# Reshaping a nanobody interface on a t-SNARE coiled-coil homology domain

The target is a t-SNARE coiled-coil homology domain-containing protein from Proteiniborus, possibly a single domain of it: MEDNRTIQEIINQLNMIEKEHQHILEHVNSIDLLMTDDNNGRVKDVDIGRKLDTLKQKIEDVVETSNEITSILNQQM

The starting binder is a 119-residue nanobody: QVQLVESGGGLVQAGGSLRLSCAASGISLRLYYPGWYRQAPGKERELVAGIRARDGSTYYADSVKGRFTISRDNAKNTVYLQMNSLKPEDTAVYYCAASIARGATPAYWGQGTQVTVSS

Predicted starting complex, target first:
Amino acid sequence: MEDNRTIQEIINQLNMIEKEHQHILEHVNSIDLLMTDDNNGRVKDVDIGRKLDTLKQKIEDVVETSNEITSILNQQM
Amino acid sequence: QVQLVESGGGLVQAGGSLRLSCAASGISLRLYYPGWYRQAPGKERELVAGIRARDGSTYYADSVKGRFTISRDNAKNTVYLQMNSLKPEDTAVYYCAASIARGATPAYWGQGTQVTVSS
Repeated sequence: MEDNRTIQEIINQLNMIEKEHQHILEHVNSIDLLMTDDNNGRVKDVDIGRKLDTLKQKIEDVVETSNEITSILNQQM
Repeated sequence: QVQLVESGGGLVQAGGSLRLSCAASGISLRLYYPGWYRQAPGKERELVAGIRARDGSTYYADSVKGRFTISRDNAKNTVYLQMNSLKPEDTAVYYCAASIARGATPAYWGQGTQVTVSS
């Protein structure tokens, strides 16, 4: 039996995945701020900056995939 | 402390234009998906336009396509909404917001700026 309660529980888990990744992005933002405000060693490594952008892209990809699953499930209700 | 501060709202006649600005502090907008939402009296808040700050790709609600243009300036940590050919149904409080991705719940909201389009 396919029922809407099971679908809603899956959607709730996907929402938690999104919420947790918002917290992860806050850490990426904190790293970015620390690197731009370091006057005592002046952090200017463009390779690290590119890696941070890549890290953000991977975080965004996780959330976008999660939202695709939510969209499919919403079509079934 | 994260702040999103909108400016540029006001009263304008139908057919007119306004440009909204949203300056961010406490976050690097290039790491987020900023967007503009609006809420008319008695209606739910809706996403009007969004921009992936990393690569500049954009989204627009059907009701504003061709009339509104979202843009960003990562160096100024700012996102803009150019609103042309305004209609009375565009009247709403406009909110700047930042989310992790399009379709995600925004993590941060501005306080909003009123746009009123009279005829």

The site is a helical surface running from target Glu18 to Asn67. Its hydrophobic residues, including Leu25, Val28, Ile59 and Val63, lie among many acidic ones and a lysine, Lys56. The nanobody's CDR1 loop meets the region around target Asn29 and Asp32, CDR2 faces Glu60, and CDR3 reaches from Glu18 across to Val63. Numbering is sequential along each chain and follows no antibody scheme.

All structures and changes in binding described here are predictions, not measurements. Each candidate is made from the incumbent, the best design so far, and compared with it.

## CDR1 and CDR3 around target Leu25

The replacement Y32W, in CDR1, is predicted to boost binding greatly. Binder Tyr32 rests against target Leu25; tryptophan keeps that contact, extends to Glu26 and hydrogen-bonds to Asn29. Elsewhere, binder Tyr108 gains a hydrogen bond to target Glu26, while binder Leu31 stops leaning on Asn29. The indole probably suits this partly polar patch because it combines a broad face with an NH donor. This candidate becomes the incumbent.

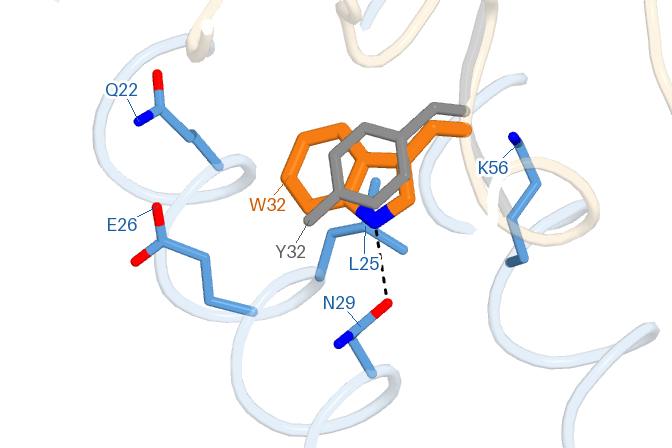
Y32W is shown with the old side chain in gray, the new one in orange, and target Gln22, Leu25, Glu26, Asn29 and Lys56 in blue. Dashes in these pictures mark polar contacts in a single prediction; the description keeps to bonds found in a majority of the models.

Pairing R30Q in CDR1 with I100Y in CDR3 is computed to be strongly unfavorable. In the incumbent, Arg30 forms salt bridges with target Asp32 and Asp53, and Ile100 nestles among target His21, Gln22, Leu25, Ile59 and Val63. The candidate cannot be placed reliably on the target. Lost charge pairing, crowding by the ring, or both could be responsible.

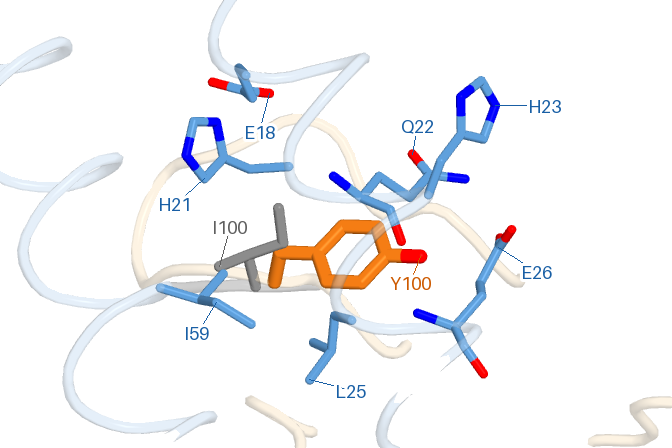
I100Y is laid onto the earlier design's pose, near target His21, Gln22, Leu25 and Ile59.

With A101Q in CDR3, the nanobody underperforms badly in silico. Binder Ala101 lies against target Glu64, and the glutamine version has no trustworthy bound arrangement. A plausible reading is that a methyl group fits here and a longer side chain does not.

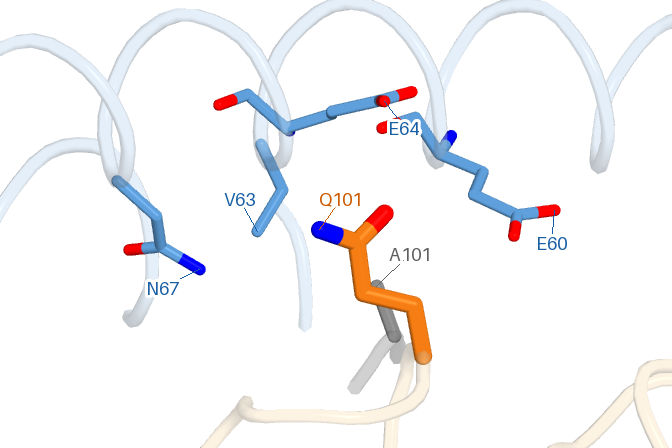
A101Q appears with target Glu60, Val63, Glu64 and Asn67.

## The margins near target Lys56 and Glu18

Together, Y33W in CDR1 and A104S in CDR3 are predicted to diminish binding sharply. Binder Tyr33 only grazes target Lys56 and Glu60, and tryptophan finds no lasting contact. Binder Ser104 trades alanine's packing against target Glu18 for hydrogen bonds to Glu18 and Asn67, while binder Ile100 loses its contact with Ile59. New hydrogen bonds evidently do not guarantee a better interface, though this pair cannot tell us which replacement does the harm.

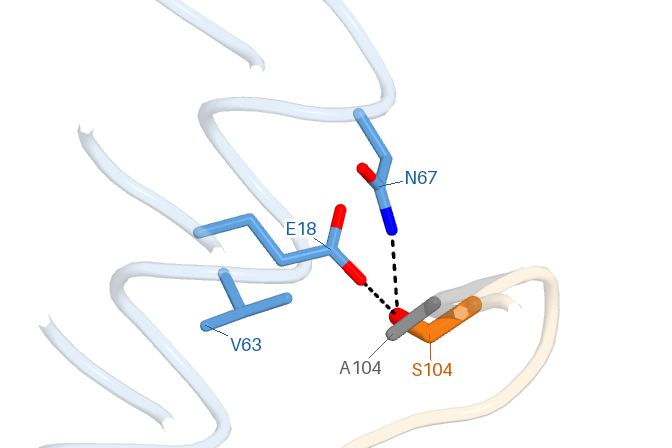
A104S is drawn beside target Glu18, Val63 and Asn67.

The CDR1 replacement Y33F is computed to be roughly neutral, so the incumbent keeps its tyrosine. Phenylalanine still brushes target Lys56 and gives up only the faint contact with Glu60. The hydroxyl seems to contribute little.

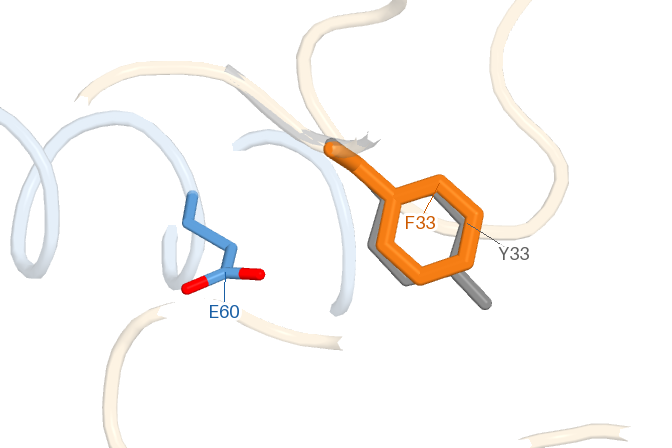
Y33F is shown with target Glu60.

## CDR1 along target Asn29, Asp32 and Leu33

A candidate carrying G26R, at the start of CDR1, outperforms the incumbent in silico. The backbone of binder Gly26 hydrogen-bonds to target Asn29, whereas arginine merely skims Asn29 and Leu33, and binder Ile27 also loses its packing against Asn29. These contacts do not explain the gain. Extra positive charge near an acidic target might help, but that is conjecture. G26R is carried forward alongside Y32W.

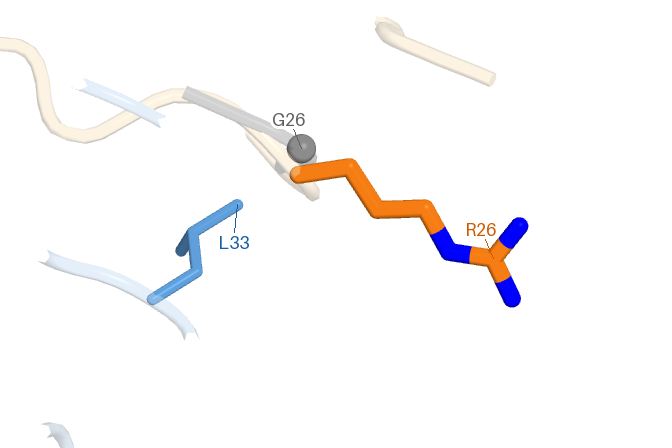
G26R is shown with target Leu33.

Introducing R26K and I27K side by side in CDR1 is computed to be highly unfavorable. The incumbent's Arg26 and Ile27 make only glancing contact around target Asn29, yet the candidate has no dependable pose. Adding positive charge is therefore no general recipe. Ile27 may help support the loop itself, although its role is not isolated here.

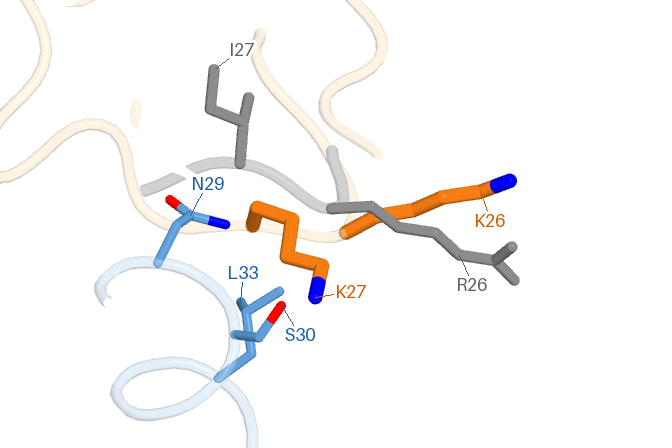
R26K and I27K are overlaid on the earlier design's pose, with target Asn29, Ser30 and Leu33.

L31P, in CDR1, is predicted to diminish binding severely. Binder Leu31 sits against target Val28, Asp32 and Lys56, and its backbone hydrogen-bonds to Lys56. No convincing complex emerges with proline, which probably removes much of that packing while also constraining the loop's backbone.

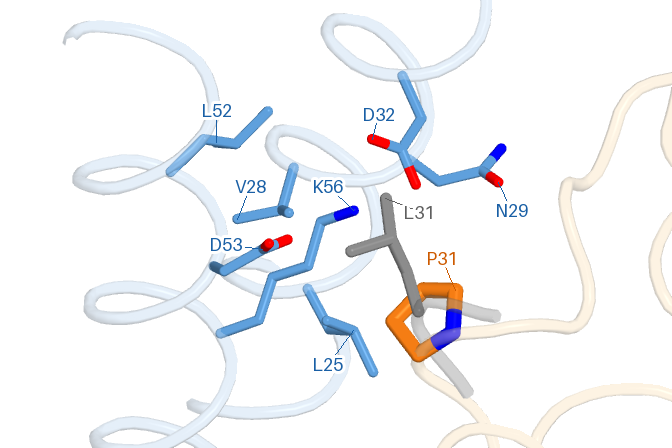
L31P appears among target Leu25, Val28, Asn29, Asp32, Leu52, Asp53 and Lys56.

## The loops facing target Lys56 to Asn67

The CDR3 combination of I100E and A101H underperforms by a wide margin in silico. Binder Ile100 normally occupies the patch containing target Leu25, Ile59 and Val63, with binder Ala101 against Glu64. The candidate's placement is uncertain, but burying a carboxylate there should be costly, and histidine may be too large at position 101, as glutamine seems to be.

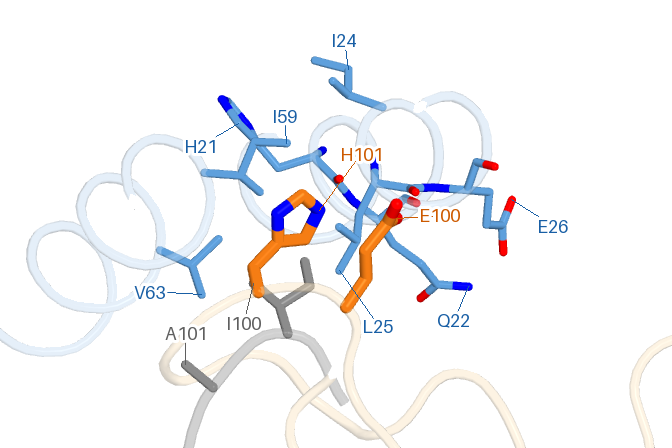
I100E and A101H are superimposed on the earlier design's pose, near target His21, Gln22, Leu25, Ile59 and Val63.

In CDR2, R54Y is computed to be very unfavorable. Binder Arg54 lies along target Gln57, hydrogen-bonds to its backbone and forms salt bridges with Glu60 and Asp61. The tyrosine candidate settles into no reliable pose. A ring can offer packing but cannot pair charges with those carboxylates, which likely accounts for the loss.

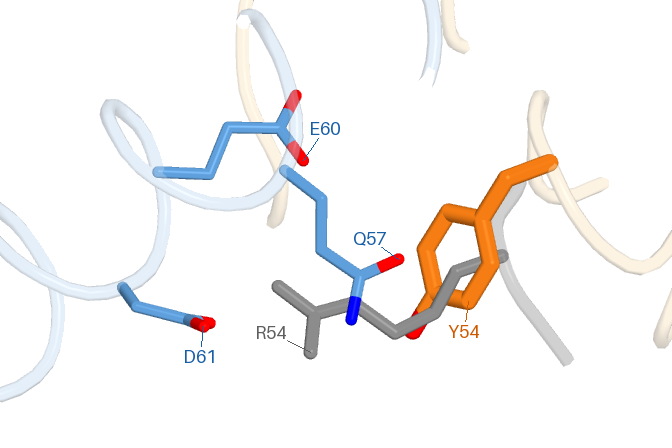
R54Y is drawn with target Gln57, Glu60 and Asp61.

Y33D, in CDR1, is predicted to diminish binding. Aspartate turns tyrosine's light contact with target Lys56 into a salt bridge, but also brings negative charge close to Glu60. Binder Arg26 gains a backbone hydrogen bond to target Asn29, while binder Arg54 loses its bond to the Gln57 backbone. Repulsion and the missing ring may together outweigh the new ion pair.

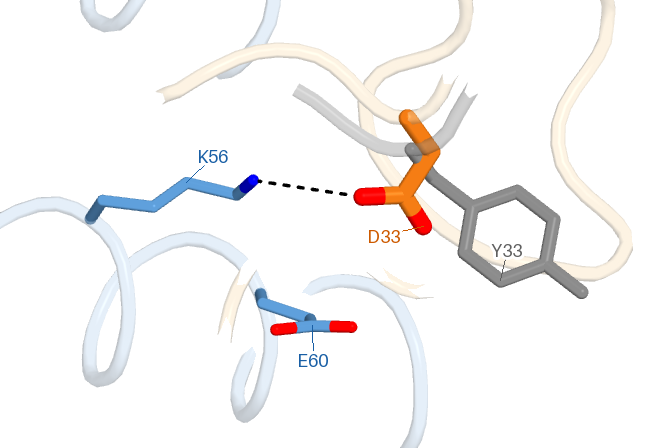
Y33D is shown with target Lys56 and Glu60.

Combining R26Y in CDR1 with R52Q in CDR2 gives a candidate that underperforms heavily in silico. Binder Arg26 is peripheral, whereas Arg52 presses against target Glu60 and forms salt bridges with Glu60 and Glu64. Neutralizing Arg52 is the more obvious suspect, but with paired replacements and no credible pose, the blame cannot be assigned.

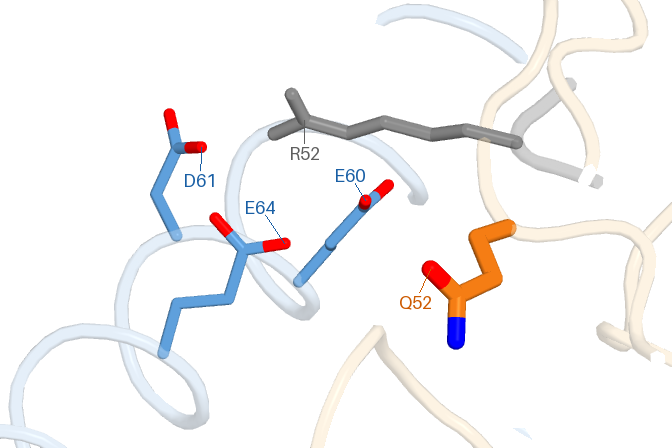
R52Q appears beside target Glu60, Asp61 and Glu64.

I100L with R102S, both in CDR3, is computed to be markedly unfavorable. Binder Ile100 fills the hydrophobic patch around target Leu25, and binder Arg102 just reaches Asn67; the candidate's own contacts cannot be read with confidence. Leucine's different branching may fit poorly, or Arg102 may matter through its charge or its effect on the loop.

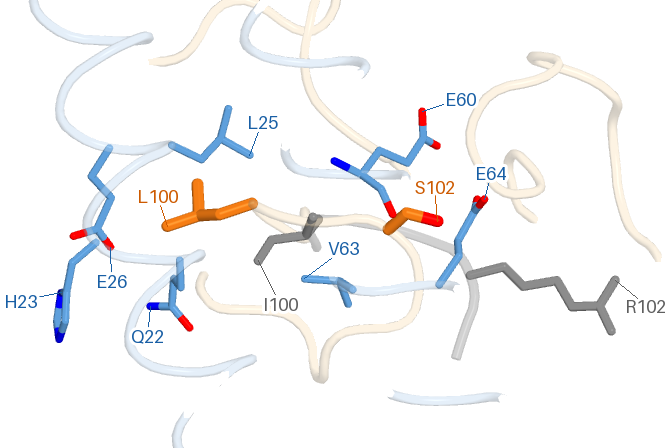
I100L and R102S are laid onto the earlier design's pose, near target Gln22, Leu25, Glu60, Val63 and Glu64.

## CDR1 and CDR3 across the helical face

Making R26L in CDR1 and R102P in CDR3 is predicted to diminish binding drastically. Both binder arginines are at the fringe, Arg26 by target Asn29 and Leu33 and Arg102 by Asn67, so their contacts say little about why no well-defined complex results. Reduced positive charge and a proline-distorted CDR3 are both possibilities.

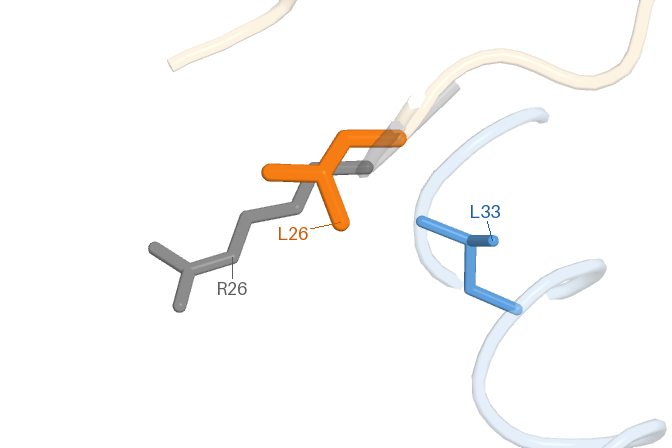
R26L is shown with target Leu33.

The CDR1 replacement L31K underperforms greatly in silico. Lysine keeps leucine's contact with target Lys56 and adds a salt bridge to Asp53, but abandons Val28 and Asp32. Binder Ser28 loses its hydrogen bonds to target Asn29 and Asp32, and binder Arg30 its salt bridge to Asp32. New contacts from binder Trp32, Ala101 and Arg102 to target Asn29, Val63 and Asn67, respectively, do not compensate. Taken with the proline result, this suggests that leucine's packing holds CDR1 where its neighbors can make their polar contacts.

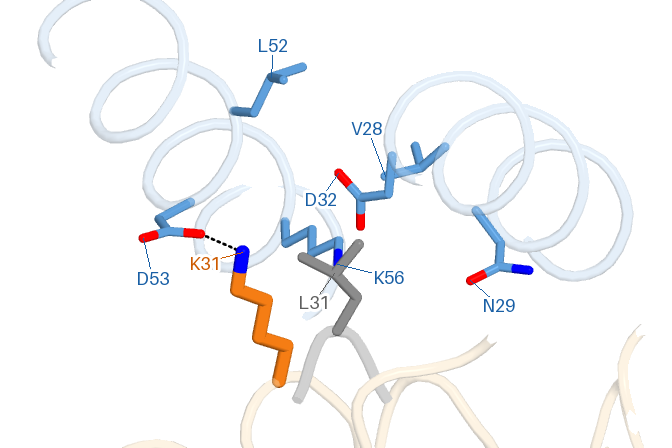
L31K is drawn among target Val28, Asn29, Asp32, Leu52, Asp53 and Lys56.

On its own, Y33W in CDR1 is computed to be strongly unfavorable. Tyrosine grazes target Lys56, and tryptophan does no more than graze Lys56 and Glu60. Around it, binder Leu31 loses its packing on target Lys56, and binder Arg54 exchanges its bonds to the Gln57 backbone and Glu60 for a salt bridge to Glu64. Binder Arg26 gains a backbone hydrogen bond to Asn29, and binder Ala101 a contact with Glu60. The larger ring apparently unsettles its neighbors. It could also explain the earlier result with A104S, leaving that serine's effect unknown.

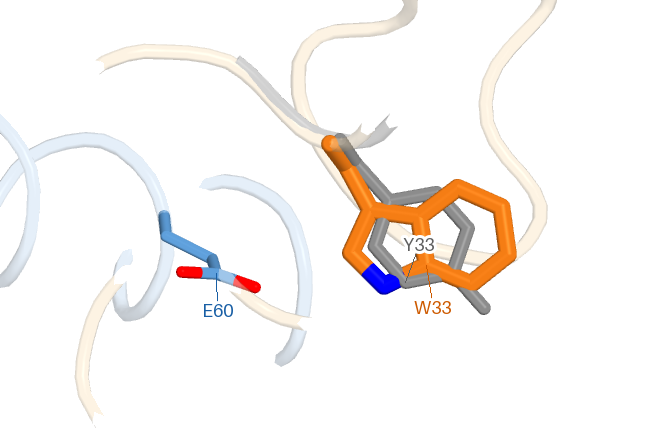
Y33W is shown with target Glu60.

In CDR3, I100V together with G103T is predicted to boost binding. Valine gives up isoleucine's contact with target His21 but retains Gln22, Leu25, Ile59 and Val63. Where binder Gly103 hardly reaches target Asn67, threonine rests against it and hydrogen-bonds to it through both backbone and side chain. That is an attractive explanation, although neither replacement is tested alone. Both enter the incumbent.

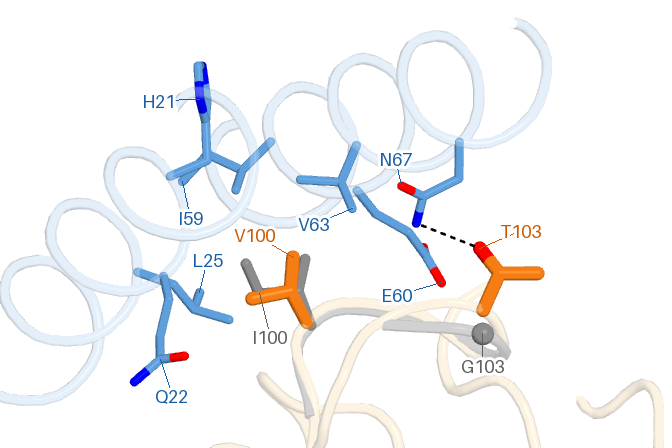
I100V and G103T appear with target His21, Gln22, Leu25, Ile59, Glu60, Val63 and Asn67.

## The whole interface

The best design overall carries G26R, Y32W, I100V and G103T, has a confidently modelled interface, and far outperforms the starting nanobody in silico.

Its sequence is: QVQLVESGGGLVQAGGSLRLSCAASRISLRLWYPGWYRQAPGKERELVAGIRARDGSTYYADSVKGRFTISRDNAKNTVYLQMNSLKPEDTAVYYCAASVARTATPAYWGQGTQVTVSS

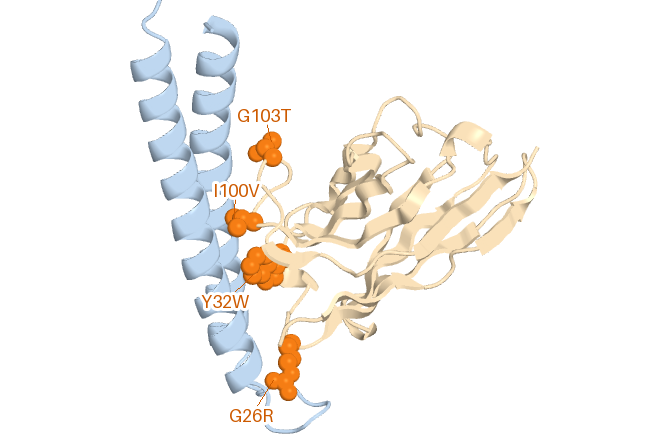
The whole final complex has the target in pale blue and the binder in pale orange, with side chains that differ from the start as orange spheres.

On this target, the predictions favor closely fitted hydrophobic side chains surrounded by polar and basic ones. In CDR1, that means Leu31 against target Val28 and Lys56, and Trp32 spread over target Gln22, Leu25 and Glu26 while bonding to Asn29. In CDR3, the favored designs put a beta-branched residue, valine or isoleucine, at position 100 and keep position 101 small. Valine is supported only in company with Thr103, which engages target Asn67.

Around that core, the predictions favor keeping binder Arg30 opposite target Asp32 and Asp53, and binder Arg52 and Arg54 opposite the cluster of Glu60, Asp61 and Glu64; of these, only Arg54 is tested alone. Binder Ser28, Thr105 and Tyr108 supply further hydrogen bonds. Arginine is preferred to glycine at position 26 despite making little contact, and position 33 accepts tyrosine or phenylalanine.

The computed results argue against proline or lysine at binder position 31, tryptophan or aspartate at 33, glutamine at 101, and stripping away the arginines that face the acidic surface. They also show that a new salt bridge or hydrogen bond can be a poor bargain when neighboring residues lose their own contacts.